Reshaping an antibody Fv against a BolA family protein

An arginine projects from a helix of the target, a BolA family transcriptional regulator from Pseudomonadota, and both chains of the starting antibody Fv reach it. All structures and binding outcomes described here are computed predictions, not measurements.

Target sequence: MNIAQFLKDKFPDAEISADGADCSTRLLIVSSHFEGLPTLARHRLVMSSLKEQFQSGEVHALSLETKTPSEIS

Starting Fv: VH: EVKLQESGGGLVQPGGSMKLSCVASGFTFSDEVMSWVRQSPEKGLEWVAEIDRKKDGSATHYAESVKGKFIISRDDSKSRLYLQMNSLRAEDTGIYYCVLASLSNPEEDYWGQGTSVTVSS VL: DIQLTQSPAFMAASPGEKVTITCSVSSSSIYDDVHWYQQKSETSPKPWIYGTSLLVSGVPVRFSGSGSGTSYSLTISSMEAEDAATYYCQQYDPVPITFGGGTKLEIK

Computed backbone of the complex, before any changes:
């Protein structure tokens, strides 16, 4: 499965960049919804969206960076 | 494998100060978010403070009830987490847990055994 | 602040009974979710269910979680003595992070 496209469907407001192999993927997610959220809350939100993929084993390892638009400028 | 050991609790008078410490091992400390969570019979579990990983500038976040009173900090070279608690009141009484909330594995939160803080009335 | 209200605060169940513990969230966000912890006496809380419905590795399949919006539940299909514990729900979004008040579950 293309994790970046799946997450884009879940977070249509986000800009998502992906690098690496499917099951060992690095992701950068930029969303204004992350405003005011500490890093843990942001990562839990993303991980909850991938719960079925973790359960099935489609995702083994995922390296996340979560930013707001203002944090990347 | 992951180990978290809190220390520094005890009895303190209202208005006093206390510094809690947590020694961590079994993971790359600087890569993870660390938190303090407290537990009391009256309020149950309460998140207290959180400090982001080193690459996120070790940014700090506090519960409103402790903002301005408590200071969370970390020493990544020693794998230690700290909580400086000032202006203590009876409502701050509880067991304080050092918590690793894994950024890389959402089902893996690790909690220490806790250190007891009693603010005498 | 978001308040998580657990019900009941206390219950006892016989072996084999179905147990349901609820967690009501005072308001929800677009990306709502609830996590559950189990705590046995004299131990620290342990992650139990994450993402509303995913069991942490090693959690017996008799446990399940469900819910959306402002209403969530943890269910034990058939109570066993080892399930006696206090269960807490937690939310991460919106901030600040908050926990429910707990449900103490005892075996009859």
């Amino acid at each position: 499965m293309n994790i970046a496209q799946f997450l884009k469907d879940k977070f249509p407001d986000a800009e998502i960049s992906a690098d690496g192999a499917d099951c060992s993927t690095r992701l950068l997610i930029v969303s204004s919804h992350f405003e005011g959220l500490p890093t843990l809350a942001r990562h839990r939100l993303v991980m909850s969206s991938l719960k079925e993929q973790f359960q099935s084993g489609e995702v083994h390892a995922l390296s996340l960076e979560t930013k707001t638009p203002s944090e990347i400028s | 494998e992951v180990k978290l050991q809190e220390s520094g609790g005890g009895l303190v008078q209202p208005g006093g100060s206390m510094k809690l410490s947590c020694v961590a091992s079994g993971f790359t400390f600087s890569d993870e978010v660390m938190s303090w969570v407290r537990q009391s019979p009256e309020k149950g579990l309460e998140w207290v403070a959180e400090i982001d990983r080193k690459k996120d500038g070790s940014a700090t976040h506090y519960a409103e009830s402790v903002k301005g009173k408590f200071i969370i900090s970390r020493d990544d070279s020693k794998s230690r987490l700290y909580l400086q608690m000032n202006s203590l009141r009876a409502e701050d009484t509880g067991i304080y847990y050092c918590v690793l909330a894994s950024l890389s594995n959402p089902e893996e939160d690790y909690w220490g055994q806790g250190t007891s803080v009693t603010v005498s009335s | 602040d978001i308040q998580l209200t657990q019900s009941p605060a206390f219950m006892a169940a016989s072996p084999g009974e179905k147990v349901t513990i609820t967690c009501s969230v005072s308001s929800s966000s677009i990306y709502d979710d609830v996590h559950w912890y189990q705590q046995k006496s004299e131990t620290s809380p342990k992650p139990w269910i994450y993402g509303t419905s995913l069991l942490v590795s090693g959690v017996p399949v008799r446990f399940s979680g469900s819910g959306s919006g402002t209403s969530y539940s943890l269910t034990i299909s058939s109570m066993e003595a080892e399930d006696a514990a206090t269960y807490y729900c937690q939310q991460y979004d919106p901030v600040p992070i908050t926990f429910g008040g707990g449900t103490k579950l005892e075996i009859k």

Binder residues are marked HC (heavy chain) or LC (light chain), and unmarked residues belong to the target. Numbering is sequential along each chain and follows no antibody scheme. At the outset the arginine, Arg44, forms a salt bridge with HC Asp109 and lies against LC Tyr92. Each mutant is made from, and compared with, the template, meaning the best design so far.

What happens with HC p.Asp52Tyr in CDR-H2 and HC p.Ala101Gly in CDR-H3?

Result: Predicted affinity falls sharply. In the template, HC Asp52 hydrogen-bonds to Thr39 and HC Ala101 rests against Leu40. The mutant cannot be placed reliably, so its contacts are unknown. Tyrosine may crowd Thr39, while glycine removes a methyl group and may loosen the loop.

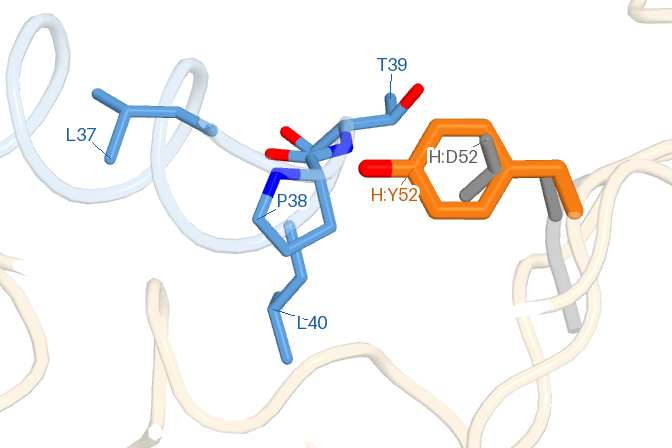
HC p.Asp52Tyr laid onto the template's pose, with the old side chain gray, the new one orange, and target Leu37, Pro38, Thr39 and Leu40 blue. Each close-up shows one of several predicted models, with close polar atoms joined by dashes; the text counts only contacts that most of the models share.

How does the Fv respond to LC p.Ile30Val in CDR-L1 and LC p.Asp93Asn in CDR-L3?

Result: Computed binding goes up, and this mutant becomes the template. Neither residue at LC 30 holds a steady contact. LC 93 loses its charge and trades a hydrogen bond to His33 for glancing contact with Leu37 and Leu45, while HC Pro106 gains Phe54. These changes do not clearly explain the improvement.

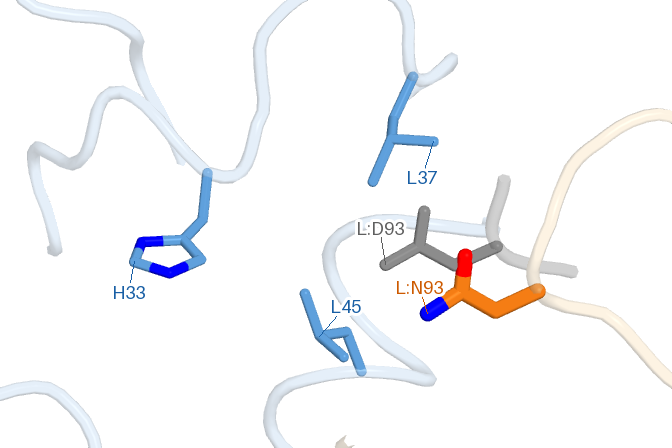
LC p.Asp93Asn with target His33, Leu37 and Leu45.

What follows from HC p.Ser104Thr in CDR-H3 and LC p.Tyr92Lys in CDR-L3?

Result: The mutant is less likely to bind, by the model. HC 104 loses its backbone hydrogen bond with Leu62. LC Tyr92 covers Leu40 and Arg44, whereas lysine leaves Leu40 and brings a positive charge close to the arginine. Repulsion and the lost backbone pairing may outweigh new LC hydrogen bonds to Lys51 and Ala41.

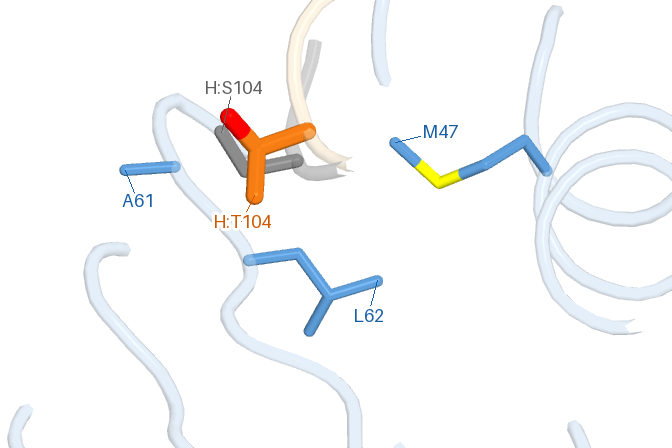
HC p.Ser104Thr with target Met47, Ala61 and Leu62.

What do HC p.Leu103Val in CDR-H3 and LC p.Asp32Ile in CDR-L1 do?

Result: Predicted affinity falls. HC Leu103 spans Thr39, Leu40 and His43. Valine keeps the contact and backbone hydrogen bond with His43 but seems too short to reach the others. LC 32 also loses its faint contact with Ser48.

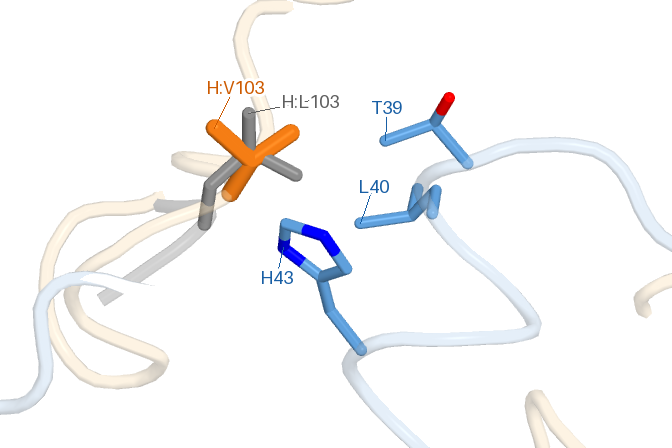
HC p.Leu103Val with target Thr39, Leu40 and His43.

What if CDR-H3 takes both HC p.Asn105Ile and HC p.Glu107Pro?

Result: Predicted affinity rises, and both substitutions enter the template. HC Asn105 hydrogen-bonds to the His60 backbone, whereas isoleucine nestles among His43, Met47, Phe54, Leu62 and Leu64 and pairs its backbone with that of Leu62. At HC 107, proline lies against Arg44 and Met47, where glutamate has no steady partner. Covering this largely nonpolar patch between helix and strand probably outweighs the loss of CDR-H2 hydrogen bonds to Thr39 and Leu64.

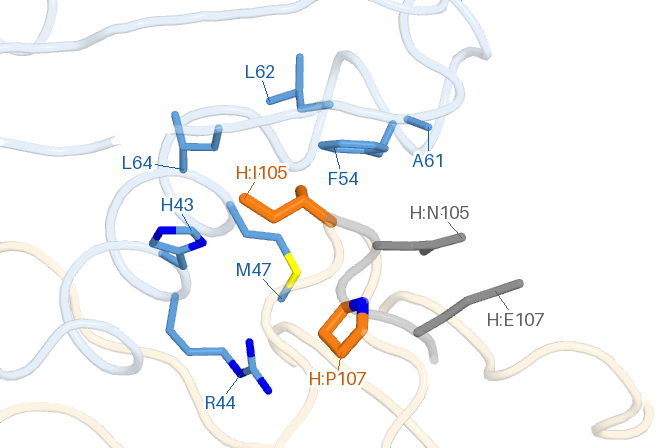
HC p.Asn105Ile and HC p.Glu107Pro with target His43, Arg44, Met47, Phe54, Leu62 and Leu64.

How do HC p.Ala101Leu and HC p.Ile105Asn fare in the same loop?

Result: Computed binding goes down steeply. Leucine at HC 101 touches Leu40, as alanine does. The restored asparagine at HC 105 keeps Met47 and Phe54 but gives up His43, Leu62, Leu64 and the backbone pairing, and HC Leu103 and HC Pro107 lose contacts too. A polar amide probably suits this patch poorly, though the larger leucine may also contribute.

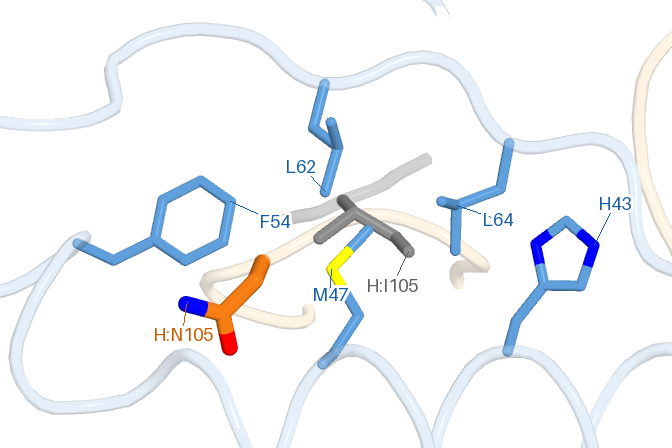
HC p.Ile105Asn with target His43, Met47, Phe54, Leu62 and Leu64.

What comes of pairing HC p.Ala101Glu with LC p.Tyr31Ile in CDR-L1?

Result: Predicted affinity is about the same, and the template stays. Glutamate still meets Leu40, so HC 101 can apparently accept a longer side chain. LC 31 loses Phe11 and Leu45, and HC Ile105 loses His43, while LC Asn93 gains a hydrogen bond to the Ala41 backbone. The tyrosine may contribute little, or the changes may offset one another.

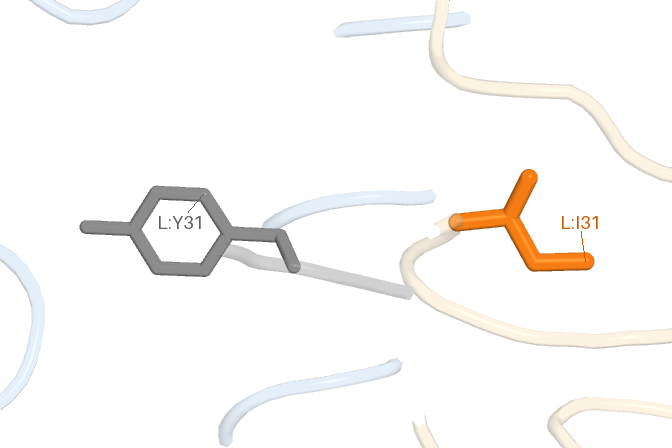
LC p.Tyr31Ile, with the old binder laid onto the new pose and no target residue near enough to draw.

What is the effect of HC p.Asp52Ala and HC p.Lys55Arg in CDR-H2?

Result: By the model, this mutant is far less likely to bind. Arginine preserves the salt bridge to Glu65, and alanine gives up only light contact with Pro38 and Thr39. Elsewhere HC Asp56 leaves Thr39 and LC Leu54 leaves Phe54. Such modest changes hardly account for so large a drop.

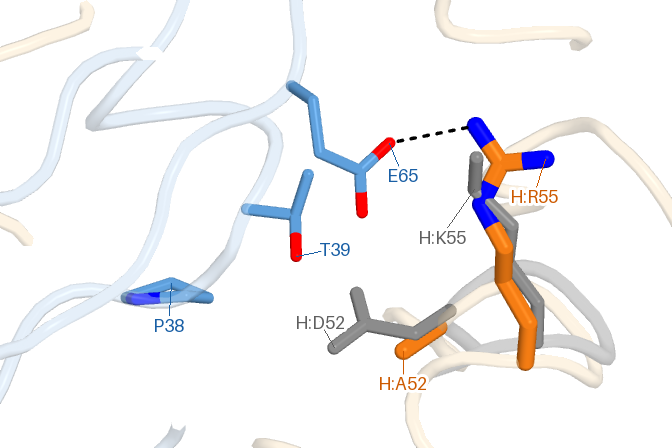
HC p.Lys55Arg and HC p.Asp52Ala with target Pro38, Thr39 and Glu65.

What happens when CDR-H3 carries HC p.Ile105Pro and HC p.Pro106Ser?

Result: There is a large fall in predicted affinity. Proline at HC 105 retains only Met47 and Phe54, and the pairing with Leu62 disappears, plausibly because proline has no backbone NH to donate. Serine at HC 106 lets go of Phe54 and Ala61. Hydrogen bonds gained in other loops do not appear to compensate.

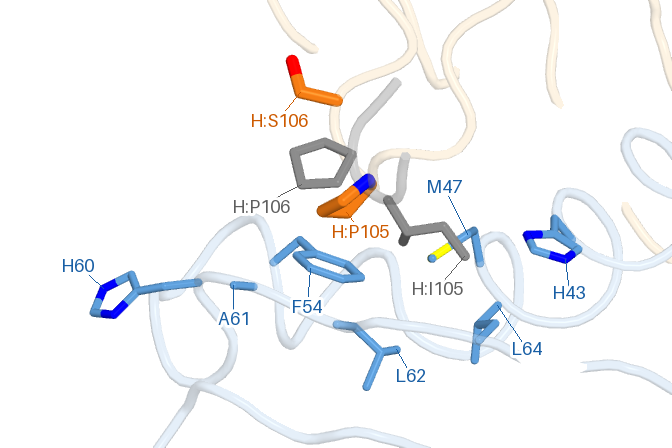
HC p.Ile105Pro and HC p.Pro106Ser with target Met47, Phe54, Ala61 and Leu62.

What about LC p.Tyr50Leu in the framework and LC p.Gly51Leu in CDR-L2?

Result: Computed binding goes far down. LC 50 stops brushing Met47, while leucine at LC 51 presses more fully on Met47 and Lys51 than glycine does. Meanwhile HC Val33 loses Leu40, HC Asp56 loses Thr39 and HC Ile105 loses His43. Added bulk on one chain may shift how the other sits.

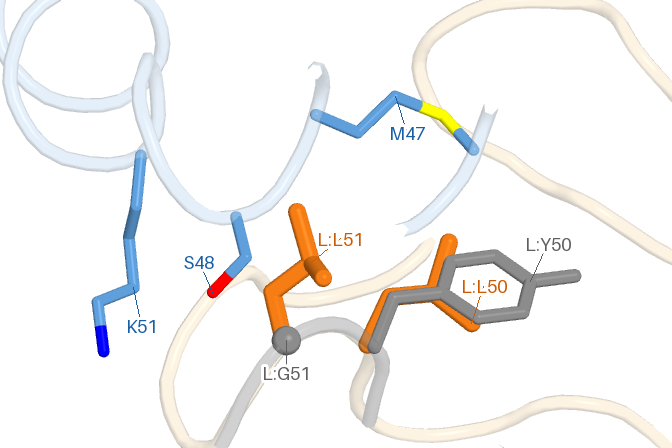
LC p.Gly51Leu and LC p.Tyr50Leu with target Met47, Ser48 and Lys51.

How does the template take HC p.Arg53Thr in CDR-H2 and HC p.Pro106Val in CDR-H3?

Result: Binding becomes much less likely, by the model. HC Arg53 only grazes Thr39 and His43, while HC Pro106 sits against Phe54 and Ala61. Neither replacement keeps a steady contact, and His43 loses its hydrogen bond with HC Leu103 and its contact with HC Ile105. Proline's rigid ring may help hold these neighbours in place.

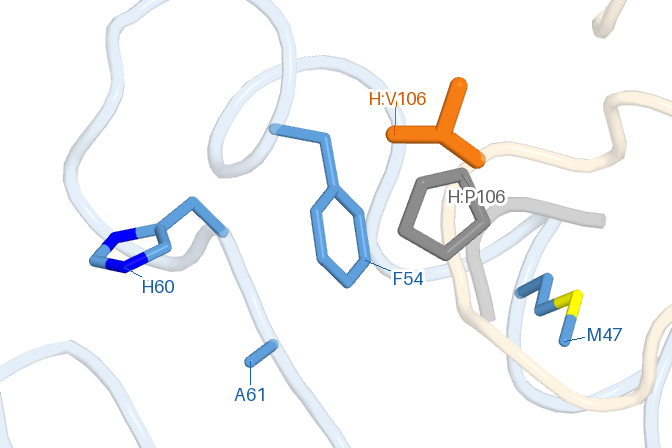
HC p.Pro106Val with target Met47, Phe54, His60 and Ala61.

What do HC p.Glu50Leu in CDR-H2 and HC p.Pro107Glu in CDR-H3 bring?

Result: Predicted affinity falls a long way. Leucine at HC 50 makes fuller contact with Leu40, but glutamate at HC 107 keeps only Arg44, with no salt bridge seen. HC Ile105 also loses His43 and its backbone bond to Leu62, which suggests that HC Pro107 supports the loop's shape.

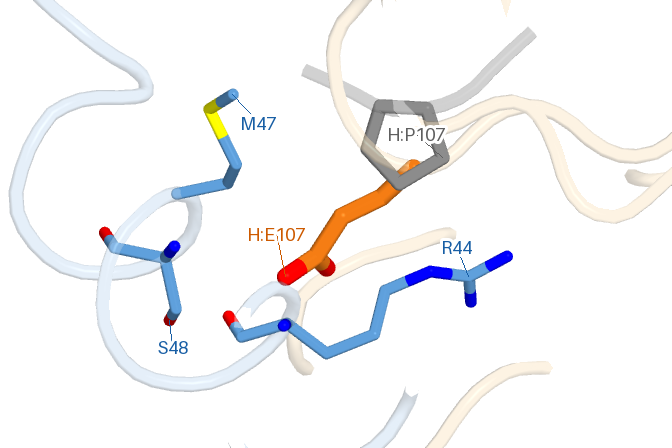
HC p.Pro107Glu with target Arg44, Met47 and Ser48, the old binder laid onto the new pose.

What if HC p.Pro107Thr accompanies LC p.Val95Leu in CDR-L3?

Result: Computed binding goes down. LC 95 meets Pro38 with either side chain. Threonine at HC 107 leaves Arg44 and Met47, and HC Ile105 comes away from His43, Met47 and Phe54. A looser CDR-H3 is again a reasonable inference, although neither substitution is tested alone.

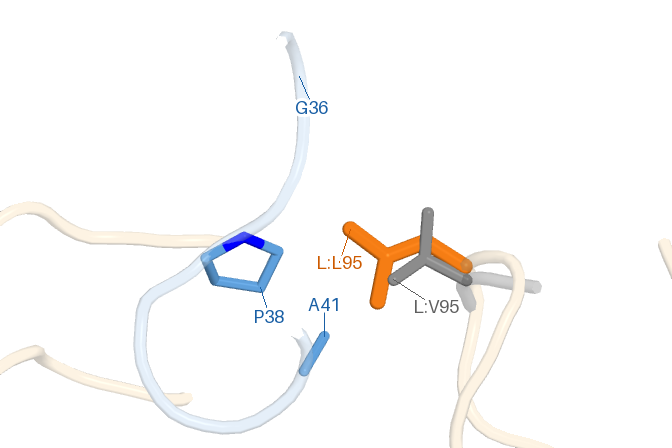
LC p.Val95Leu with target Gly36, Pro38 and Ala41.

How do LC p.Tyr31Phe in CDR-L1 and LC p.Ser53Gly in CDR-L2 fare?

Result: The mutant is more likely to bind, by the model, and becomes the template. LC Tyr31 touches Phe11 and Leu45, whereas phenylalanine lies along Ala41, Arg44 and Leu45 and hydrogen-bonds to Ser48 through its backbone. LC 53 gives up a hydrogen bond to Gln55, and LC Pro94 gains Leu37. Losing the hydroxyl may let the ring settle against the helix, though the glycine could also help.

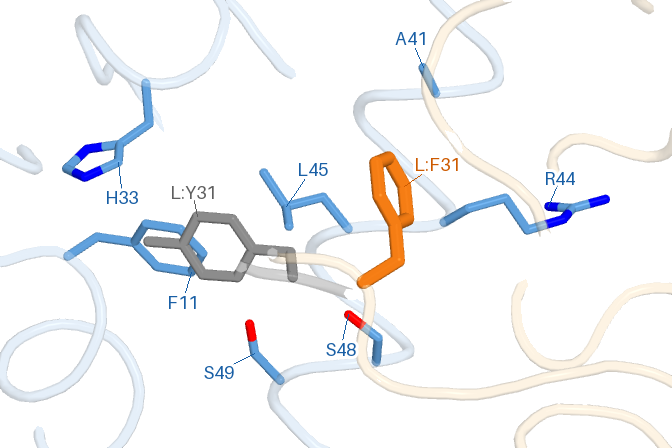
LC p.Tyr31Phe with target Phe11, Ala41, Arg44, Leu45 and Ser48.

What follows from LC p.Tyr92Arg and LC p.Pro94Leu in CDR-L3?

Result: Predicted affinity falls steeply. In the template, LC Tyr92 covers Leu40 and Arg44, and LC Pro94 meets Leu37. No dependable arrangement emerges for the mutant. As with lysine at LC 92, repulsion from Arg44 is a possible cause.

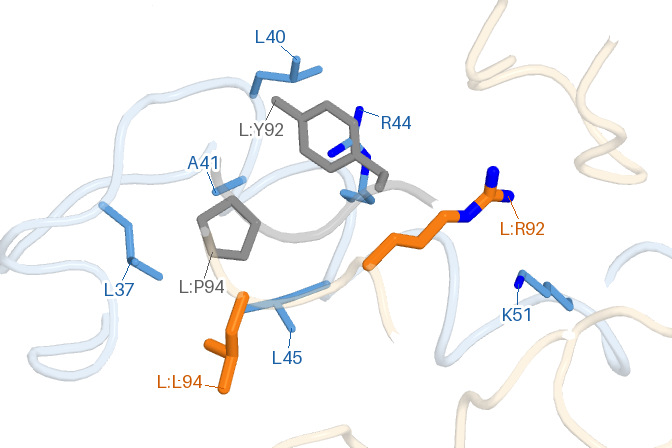
LC p.Tyr92Arg and LC p.Pro94Leu with target Leu37, Leu40, Ala41 and Arg44.

What happens with LC p.Phe31Asn and LC p.Pro94Ala?

Result: Computed binding goes down by a wide margin. Asparagine keeps only Leu45 of the ring's partners, and alanine loses Leu37. LC Val30 also leaves Leu45, and HC Ala101 leaves Leu40. The smaller side chains probably cover too little of this nonpolar surface.

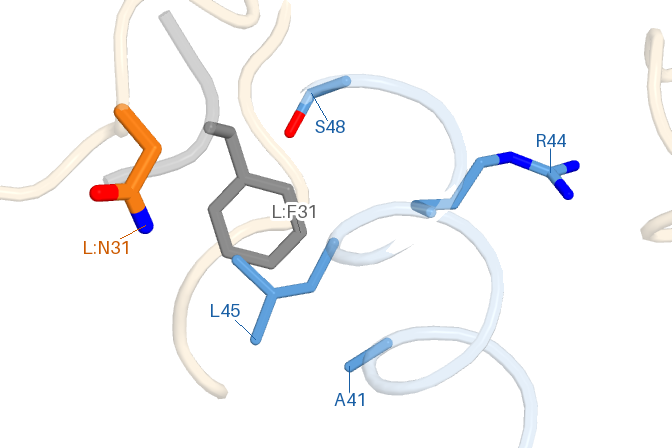
LC p.Phe31Asn with target Ala41, Arg44, Leu45 and Ser48.

What is the effect of HC p.Leu103Thr and LC p.Phe31Tyr?

Result: The model rates this mutant far less likely to bind. Threonine keeps Leu40 and the backbone hydrogen bond to His43 but no longer rests against Thr39 or His43. Tyrosine keeps only Leu45, and the salt bridge from LC Asp32 to Lys51 breaks. Each substitution adds a hydroxyl that may be costly to bury.

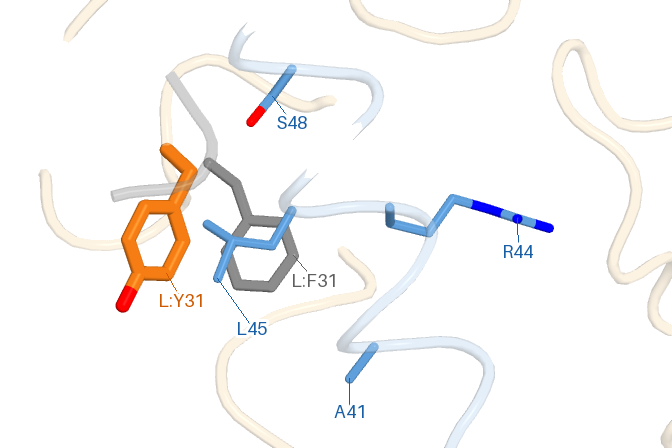
LC p.Phe31Tyr with target Ala41, Arg44, Leu45 and Ser48.

The best design overall carries HC p.Asn105Ile, HC p.Glu107Pro, LC p.Ile30Val, LC p.Tyr31Phe, LC p.Ser53Gly and LC p.Asp93Asn. Its predicted affinity is far above that of the starting Fv, and its interface is modelled with moderate confidence.

Final Fv: VH: EVKLQESGGGLVQPGGSMKLSCVASGFTFSDEVMSWVRQSPEKGLEWVAEIDRKKDGSATHYAESVKGKFIISRDDSKSRLYLQMNSLRAEDTGIYYCVLASLSIPPEDYWGQGTSVTVSS VL: DIQLTQSPAFMAASPGEKVTITCSVSSSSVFDDVHWYQQKSETSPKPWIYGTGLLVSGVPVRFSGSGSGTSYSLTISSMEAEDAATYYCQQYNPVPITFGGGTKLEIK

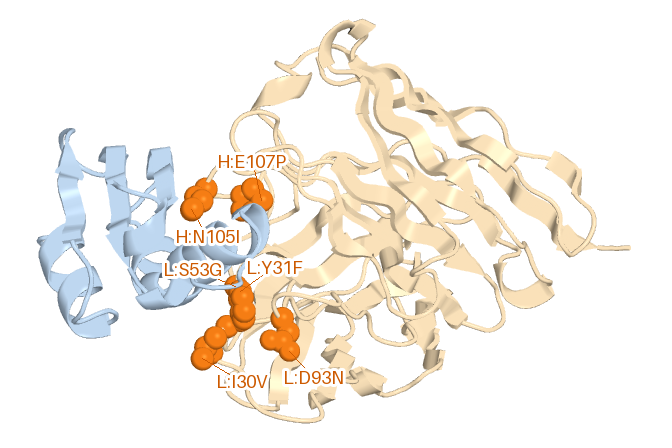
The whole final complex, with the target pale blue, the binder pale orange and the substituted side chains as orange spheres.

Against this target, the predictions favor a nonpolar CDR-H3 bridging helix and strand. They prefer leucine at HC 103 across Thr39, Leu40 and His43, isoleucine at HC 105 in the patch around Met47 and Phe54 with its backbone paired to Leu62, and prolines at HC 106 and HC 107. On the light chain they favor phenylalanine at LC 31 along the helix, tyrosine at LC 92 over Leu40 and Arg44, and proline at LC 94 beside Leu37. Opposite charges complete the modelled interface: HC Asp109 with Arg44, HC Arg53 and HC Lys55 with Glu65, and LC Asp32 with Lys51.

The predictions disfavor positive charge at LC 92, shorter side chains at HC 103, asparagine or proline at HC 105, loss of either CDR-H3 proline, polar replacements for LC Phe31 and, less clearly, bulk at LC 51 or replacement of HC Asp52. Because every mutant carries a pair of substitutions, each preference at a single position remains an inference.